# Side-chain preferences of a minibinder against Replication-relaxation

The target is the protein Replication-relaxation from Paenibacillus larvae.

Target sequence: MIDRFGHICSTQLCRLLRNEMSYVTVYAALKRLRYLGLIEGQKIGSKLLLCIKPKGTKFMGSNLSPFTKAKIYDLNHLLLMNDCLLALKHAEDQRGKEFRFITERELRSRYIENFLTRAERKIPGNLKSIPERIPDFVVQDEFGDIAYEIELTQKSSKRYIKKLERYKGQCINGDYRLVRYICSTDRILDVVKVAASKASFPKEMLQFGTVKAVLQHGKN

Starting binder sequence: MSDKEMKKELEKAYKEYKKIHDKLVKKGRKASPEERQKYIKQLEKLAEKTKNILFKFEKAGLSDSDEFQLLFVLLNLMRINIKRLR

Backbone model:
């Protein structure tokens, strides 16, 4: 699970695994994995941030792209994506439904495998542009893939329009059946709505929510 | 590319979709696996045509029209029905 996310808090991991093992068992396993040098833990405030180490990636036999530690300014967005994903999982678990998802790290690896040649992968600009070409995560249901965008901070209208135009083409192609924007504030939500209108995005294939509402649905 | 041409494509796609959908509603759960596969093939062919039409109109800058939006919704319904039949 840590390799799928790249970064995850110990408390998020406990919530992810709550139906499979106790928090005591999780923390015991984490202590052992840290001792073996497979993962590292870093305290950030009251949270224990976990990330996979190169030895851990090799031990798991991971096919995922090389892991790069997130810079501190990206970390808030990464942890919010995890919180939203866990809230959605908990809501589906309470309904007795299997929750299927694809993390950003997994989406990045698929993009590299499917859309970049070996030569293109060596060009740093091609790798740097990947986040603008993939969702924050994908949720899979019986009708198809749902792309999620978690908007913590407001971007320019032009950036939203460009990404929404790309999503429109992907929805036409059938890559996603639905796109969901989960925004930290109503102001960001309104900016994205205006951008979607300017991009001529079909209303039936675009949904909006707030971070607060998503996290509230995931409460026990 | 004109609004008139888009309206023709929408009406054609809707008529073909409705013909298939009406048969599906009539059969309901009684459709055999062979009948389901027949309808899947019909819907897949129509979805591919509709996808190509949508890309043509988008490239021409016509994605603002109501006809484009409705055709896009129709494509989504075709794909949902394909999934339901599997």

None of these binders has been made or assayed, so every structure and every effect on binding is a prediction.

## The binder's third helix and the loop before it

The first mutant changes Q to L at position 69 and ranks far lower than its parent, the best design so far, which here is the starting binder. Q69, on the binder's third helix, rests against the target's P202. Leucine might seem a natural partner for proline, but the model finds no reliable bound arrangement for the mutant. The length or polar tip of glutamine may matter at this site.

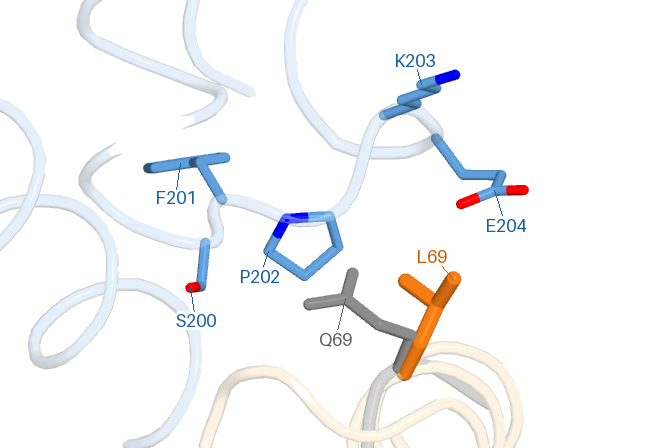
Q to L at position 69, overlaid on the parent's pose near the target's S200 to E204, with the old side chain in gray, the new one in orange and target residues in blue. Throughout, dashed lines are the polar contacts of just the one model drawn; the text counts only contacts that most of the models share.

Changing R to K at position 79 is predicted to destabilize the complex severely. From the same helix, R79 hydrogen bonds to the target's backbone at C171, I172 and N173, where a helix ends. The mutant cannot be placed with confidence. Lysine keeps the positive charge, but its single amino group probably cannot bridge several backbone carbonyls as arginine's broad guanidinium group can.

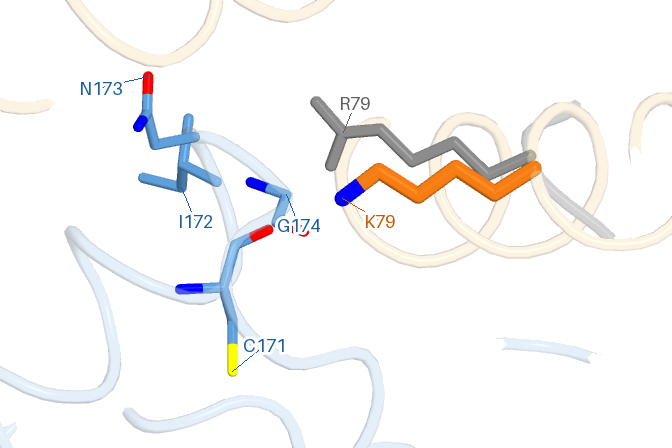
R to K at position 79, overlaid on the parent's pose beside the target's C171, I172, N173 and G174.

With F to Y at position 72, the binder is much less likely to bind, by the model. F72 lies on the third helix in a hydrophobic patch formed by the target's C171, I172, P202 and M205. Tyrosine adds only a hydroxyl, yet the binding mode becomes uncertain. The patch plausibly offers that group neither room nor a hydrogen-bonding partner.

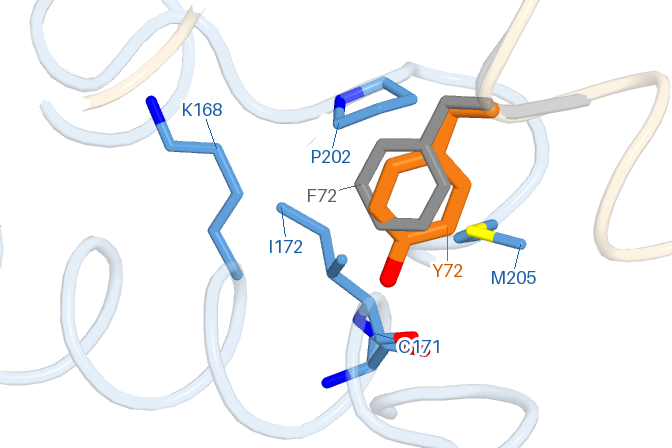
F to Y at position 72, overlaid on the parent's pose among the target's K168, C171, I172, P202 and M205.

The mutation of F to L at position 68 also ranks far lower. F68, early in the third helix, only grazes the target's I172, and that contact does not account for the loss of a dependable pose. The ring may help to support the binder's own helices.

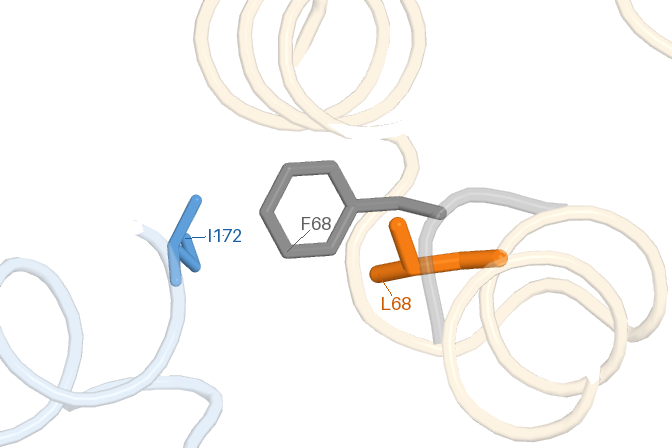
F to L at position 68, with the target's I172.

Replacing S with N at position 63 is predicted to destabilize the complex greatly. S63 sits in the loop between the binder's second and third helices and hydrogen bonds to the target's K168. Asparagine can also form hydrogen bonds, but no convincing complex emerges. Its larger amide may not suit the geometry that the short hydroxyl satisfies.

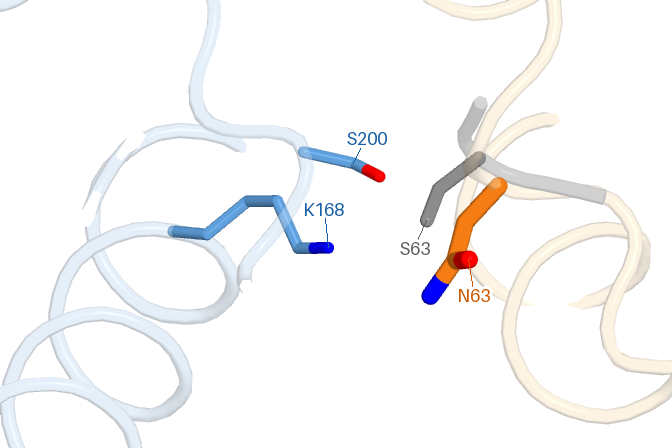
S to N at position 63, with the target's K168 and S200.

A triple mutant combines F to M at position 68, F to Y at position 72 and K to I at position 83, and it ranks far below the parent. The original residues respectively brush the target's I172, fill the hydrophobic patch and lie against the target's F143. The mutant has no trustworthy pose. Since tyrosine at 72 is damaging alone, the result says little about the other mutations. The starting binder remains the parent.

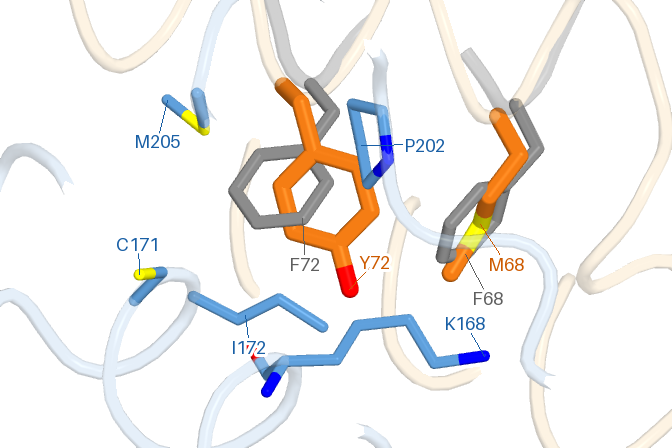
F to Y at position 72 and F to M at position 68, overlaid on the parent's pose near the target's K168, C171, I172, P202 and M205.

## The surface around the target's I172

The mutation of F to W at position 55 is predicted to stabilize the complex. On the binder's second helix, F55 covers the target's G169, I172 and N173. Tryptophan keeps these contacts and adds a hydrogen bond to N173. Glycine leaves room for a broad ring, and the indole offers a donor that phenylalanine lacks, so shape and polarity may both contribute. This mutant becomes the parent.

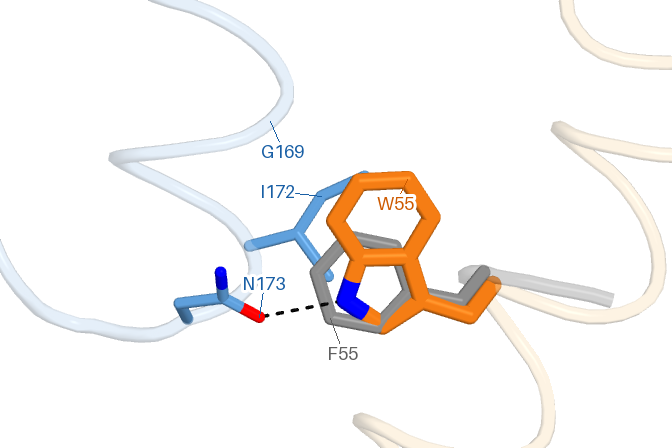
F to W at position 55, against the target's G169, I172 and N173.

On that background, F to L at position 72 makes the binder more likely to bind, by the model. Leucine meets the same target residues as phenylalanine: C171, I172, P202 and M205. Around it, the binder's F68 settles onto I172 and its Q69 onto the target's S200. The binder's S63 now bonds to the target's K168 through its backbone instead of its side chain, while the binder's E58 loses a salt bridge to that lysine. A smaller side chain that is still hydrophobic may let the helix seat more closely. L72 is carried forward with W55.

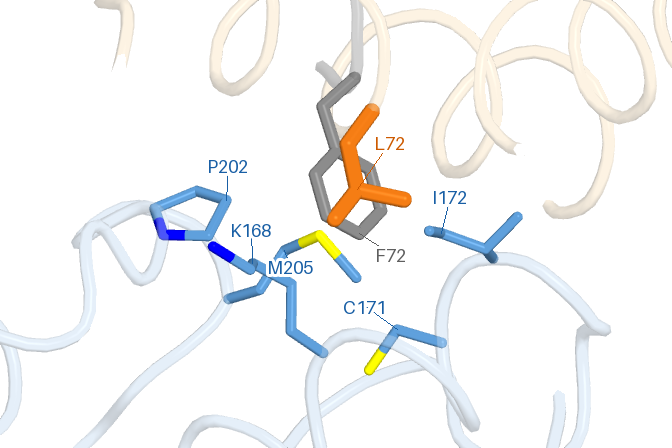
F to L at position 72, among the target's K168, C171, I172, P202 and M205.

The next mutant carries G to A at position 28, W to F at position 55 and L to F at position 72, and it ranks far lower. Position 28, on the binder's first helix, has no lasting contact with the target in either form. F55 keeps the target's I172 and N173 but gives up G169 and the hydrogen bond to N173. F72 fills the patch and also reaches the target's K168. Nearby contacts shift: the binder's K51 gains the target's N173, for example, and its V73 leaves the target's P202. Undoing both earlier gains is a plausible cause of the decline, although an effect of A28 cannot be excluded. The parent keeps W55 and L72.

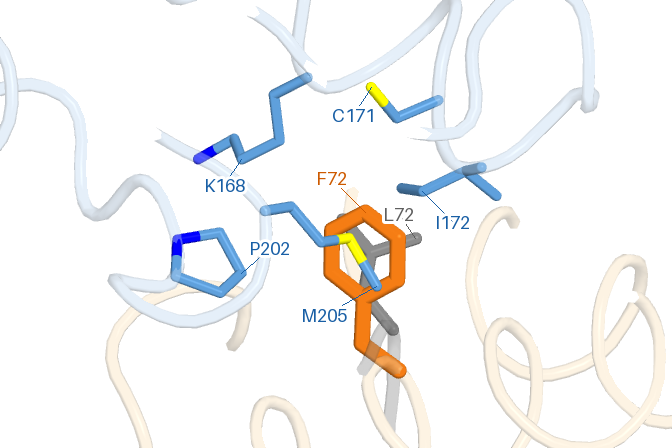
L to F at position 72, among the target's K168, C171, I172, P202 and M205.

## Polar and nonpolar contacts across the binding face

Changing Q to F at position 69 leaves the binder far less likely to bind, by the model. In the current parent, Q69 lies along the target's S200 and P202, and the aromatic replacement yields no well-defined complex. Taken with the leucine mutant, this suggests that the target's loop suits a flexible side chain with a polar end better than a bulky hydrophobic one.

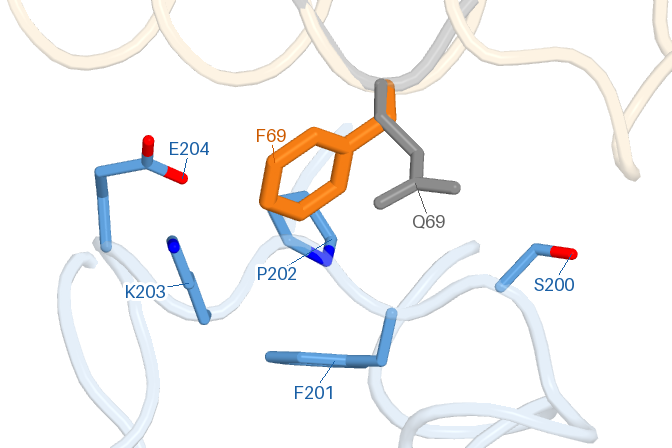
Q to F at position 69, overlaid on the parent's pose near the target's S200 to E204.

Together, L to E at position 54, R to L at position 79 and R to Q at position 84 are predicted to destabilize the complex heavily. In the parent, L54 on the second helix touches the target's I172. R79 bonds to the target's backbone at C171 and I172 and leans on G174, while R84 rests on the target's F143. The mutations put a charge beside a hydrophobic residue, remove hydrogen-bond donors and shorten a packing side chain. Any of these could explain why the pose is no longer reliable.

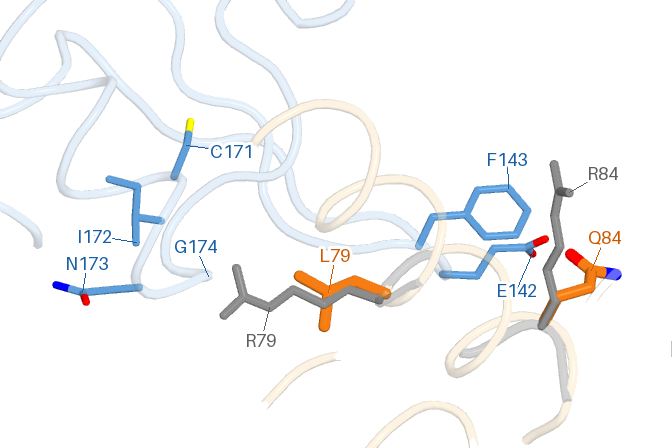
R to L at position 79 and R to Q at position 84, overlaid on the parent's pose near the target's E142, F143 and C171 to G174.

The mutant with S to R at position 63 ranks far lower. Here the parent's S63 bonds to the target's K168 through its backbone, which arginine could in principle also do, yet the model cannot settle on a complex. A positive charge near the lysine may be unwelcome. Because neutral asparagine also fares poorly, however, a need for a small residue better fits both results.

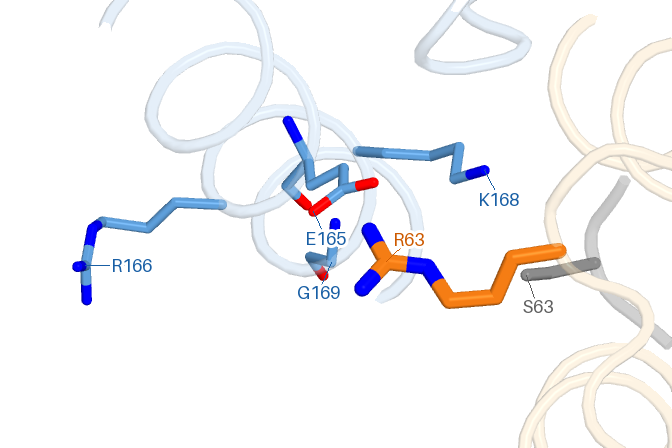
S to R at position 63, overlaid on the parent's pose near the target's E165, R166, K168 and G169.

Substituting R to M at position 79 is predicted to destabilize the complex sharply, and leaves its arrangement in doubt. Methionine is long and flexible, but its side chain cannot donate the hydrogen bonds that R79 makes to the target's C171 and I172. As neither lysine's charge nor methionine's reach suffices, the guanidinium group itself appears to be what the site needs.

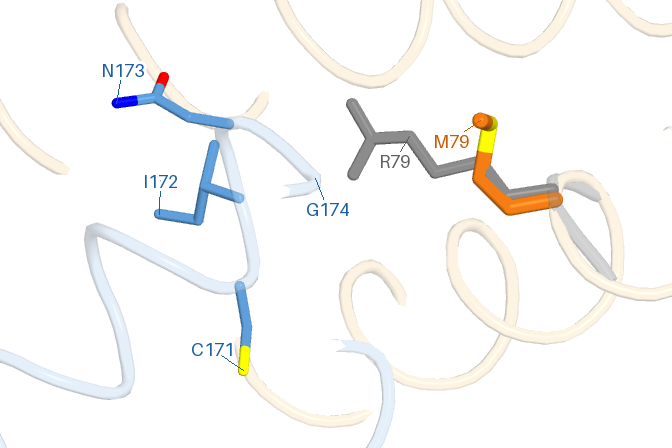
R to M at position 79, overlaid on the parent's pose beside the target's C171, I172, N173 and G174.

With L to D at position 72, binding is much less likely, by the model, and no credible pose is found. Aspartate resembles leucine in its branching but would bring a charge into the target's patch of C171, I172, P202 and M205. Stripping water from a carboxylate is costly, and the result agrees with the tyrosine mutant in suggesting that this patch rejects polar groups.

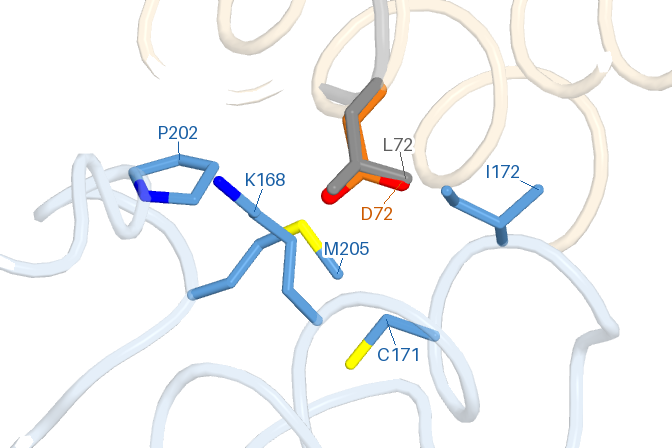
L to D at position 72, overlaid on the parent's pose among the target's K168, C171, I172, P202 and M205.

Another mutant joins L to A at position 72, R to I at position 79 and K to R at position 83, and ranks far beneath the parent. Alanine would leave the hydrophobic patch underfilled, and isoleucine cannot replace the bonds from R79 to the target's backbone. The change at K83, which contacts the target's F143 and G144, is chemically milder. The binder's placement is uncertain and the effects cannot be separated, though the other mutants at 79 suggest that losing this arginine could be enough. The parent is unchanged.

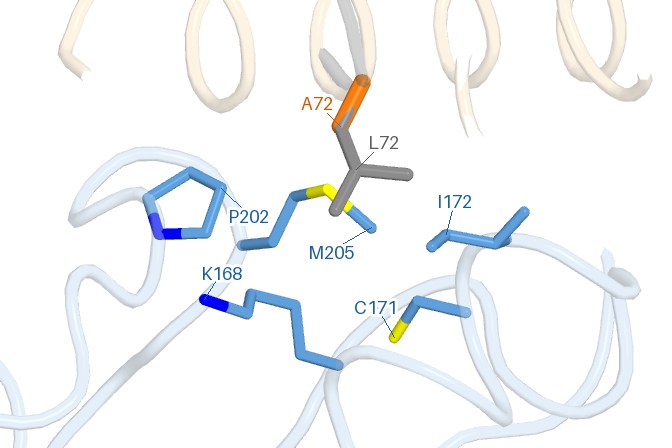
L to A at position 72, overlaid on the parent's pose among the target's K168, C171, I172, P202 and M205.

## The binder's second helix and its neighbors

The combination of I to E at position 20, E to L at position 58 and D to S at position 64 is predicted to stabilize the complex. Position 20, on the first helix, makes no persistent target contact before or after. E58, on the second helix, has no stable partner on the target in this parent, whereas L58 packs against the target's I172. In the loop, D64 only skims the target's S200, while S64 forms a backbone hydrogen bond with it.

The binder's S63 also regains its side-chain bond to the target's K168. In exchange, W55 loses its hydrogen bond to the target's N173, and K83 its contact with the target's G144. Fuller burial of I172 and a better-seated loop are reasonable explanations, but no single mutation can be credited. All three pass into the new parent.

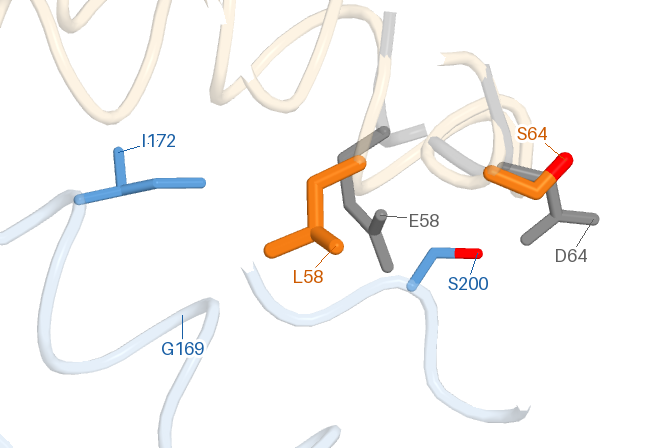
E to L at position 58 and D to S at position 64, with the target's G169, I172 and S200.

Changing L to K at position 54 makes the binder far less likely to bind, by the model. L54 belongs to the nonpolar cluster around the target's I172, and with lysine there the complex is no longer confidently modelled. A charged group probably disturbs that cluster, an interpretation consistent with the earlier triple mutant carrying E54. The parent is retained.

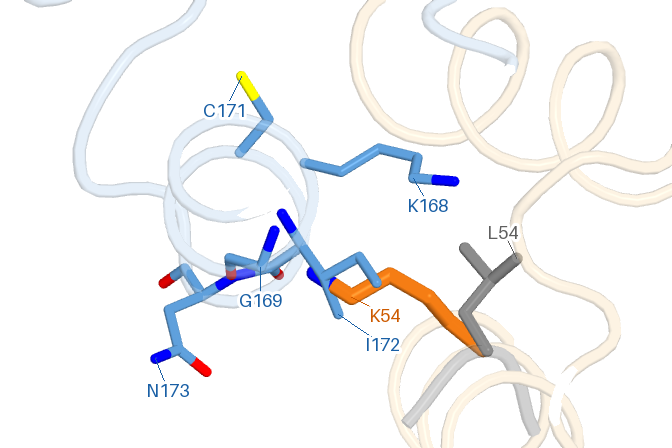
L to K at position 54, overlaid on the parent's pose near the target's K168, G169, C171, I172 and N173.

## The interface as a whole

The best design carries I to E at position 20, F to W at position 55, E to L at position 58, D to S at position 64 and F to L at position 72. It ranks far higher than the starting binder, and its interface is predicted with confidence.

Final binder sequence: MSDKEMKKELEKAYKEYKKEHDKLVKKGRKASPEERQKYIKQLEKLAEKTKNILWKFLKAGLSSSDEFQLLLVLLNLMRINIKRLR

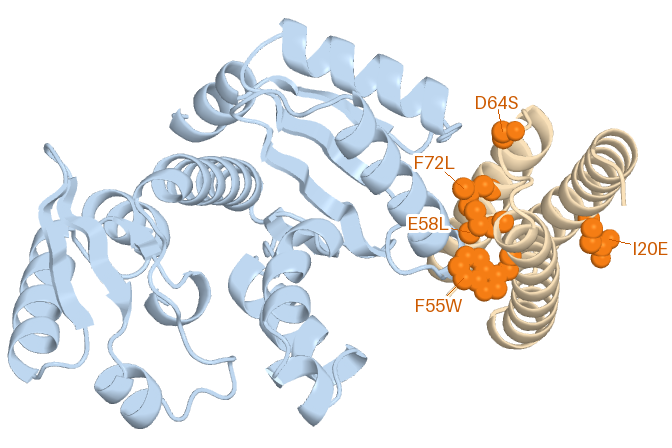
The final complex, with the target in pale blue, the binder in pale orange and the side chains that differ from the start as orange spheres.

The predictions favor a binder that encloses the target's I172 in largely nonpolar packing, supplied here by K51, L54, W55, L58, F68, L72 and L75. At position 55 they prefer tryptophan to phenylalanine, though its hydrogen bond to the target's N173 is absent from the final complex. At position 72 they prefer a medium-sized aliphatic residue to an aromatic one, filling the space between the target's C171, I172, P202 and M205.

Around this core, the model favors arginine at 79 to engage the target's backbone, serine at 63 beside the target's K168, and glutamine at 69 along the target's S200 and P202. The binder's S64 also bonds to S200, its V73 and N76 cover the target's M205, and N76 bonds to the backbone of the target's R177. The binder's I80, K83 and R84 lie against the target's F143. None of these last positions is varied alone, so their preferences remain open.

The changes to avoid, according to the predictions, are a charge at 54, a polar or charged group at 72, a larger residue at 63 and a bulky hydrophobic residue at 69. Replacing R79 or F68 is also disfavored, even when the substitution looks conservative.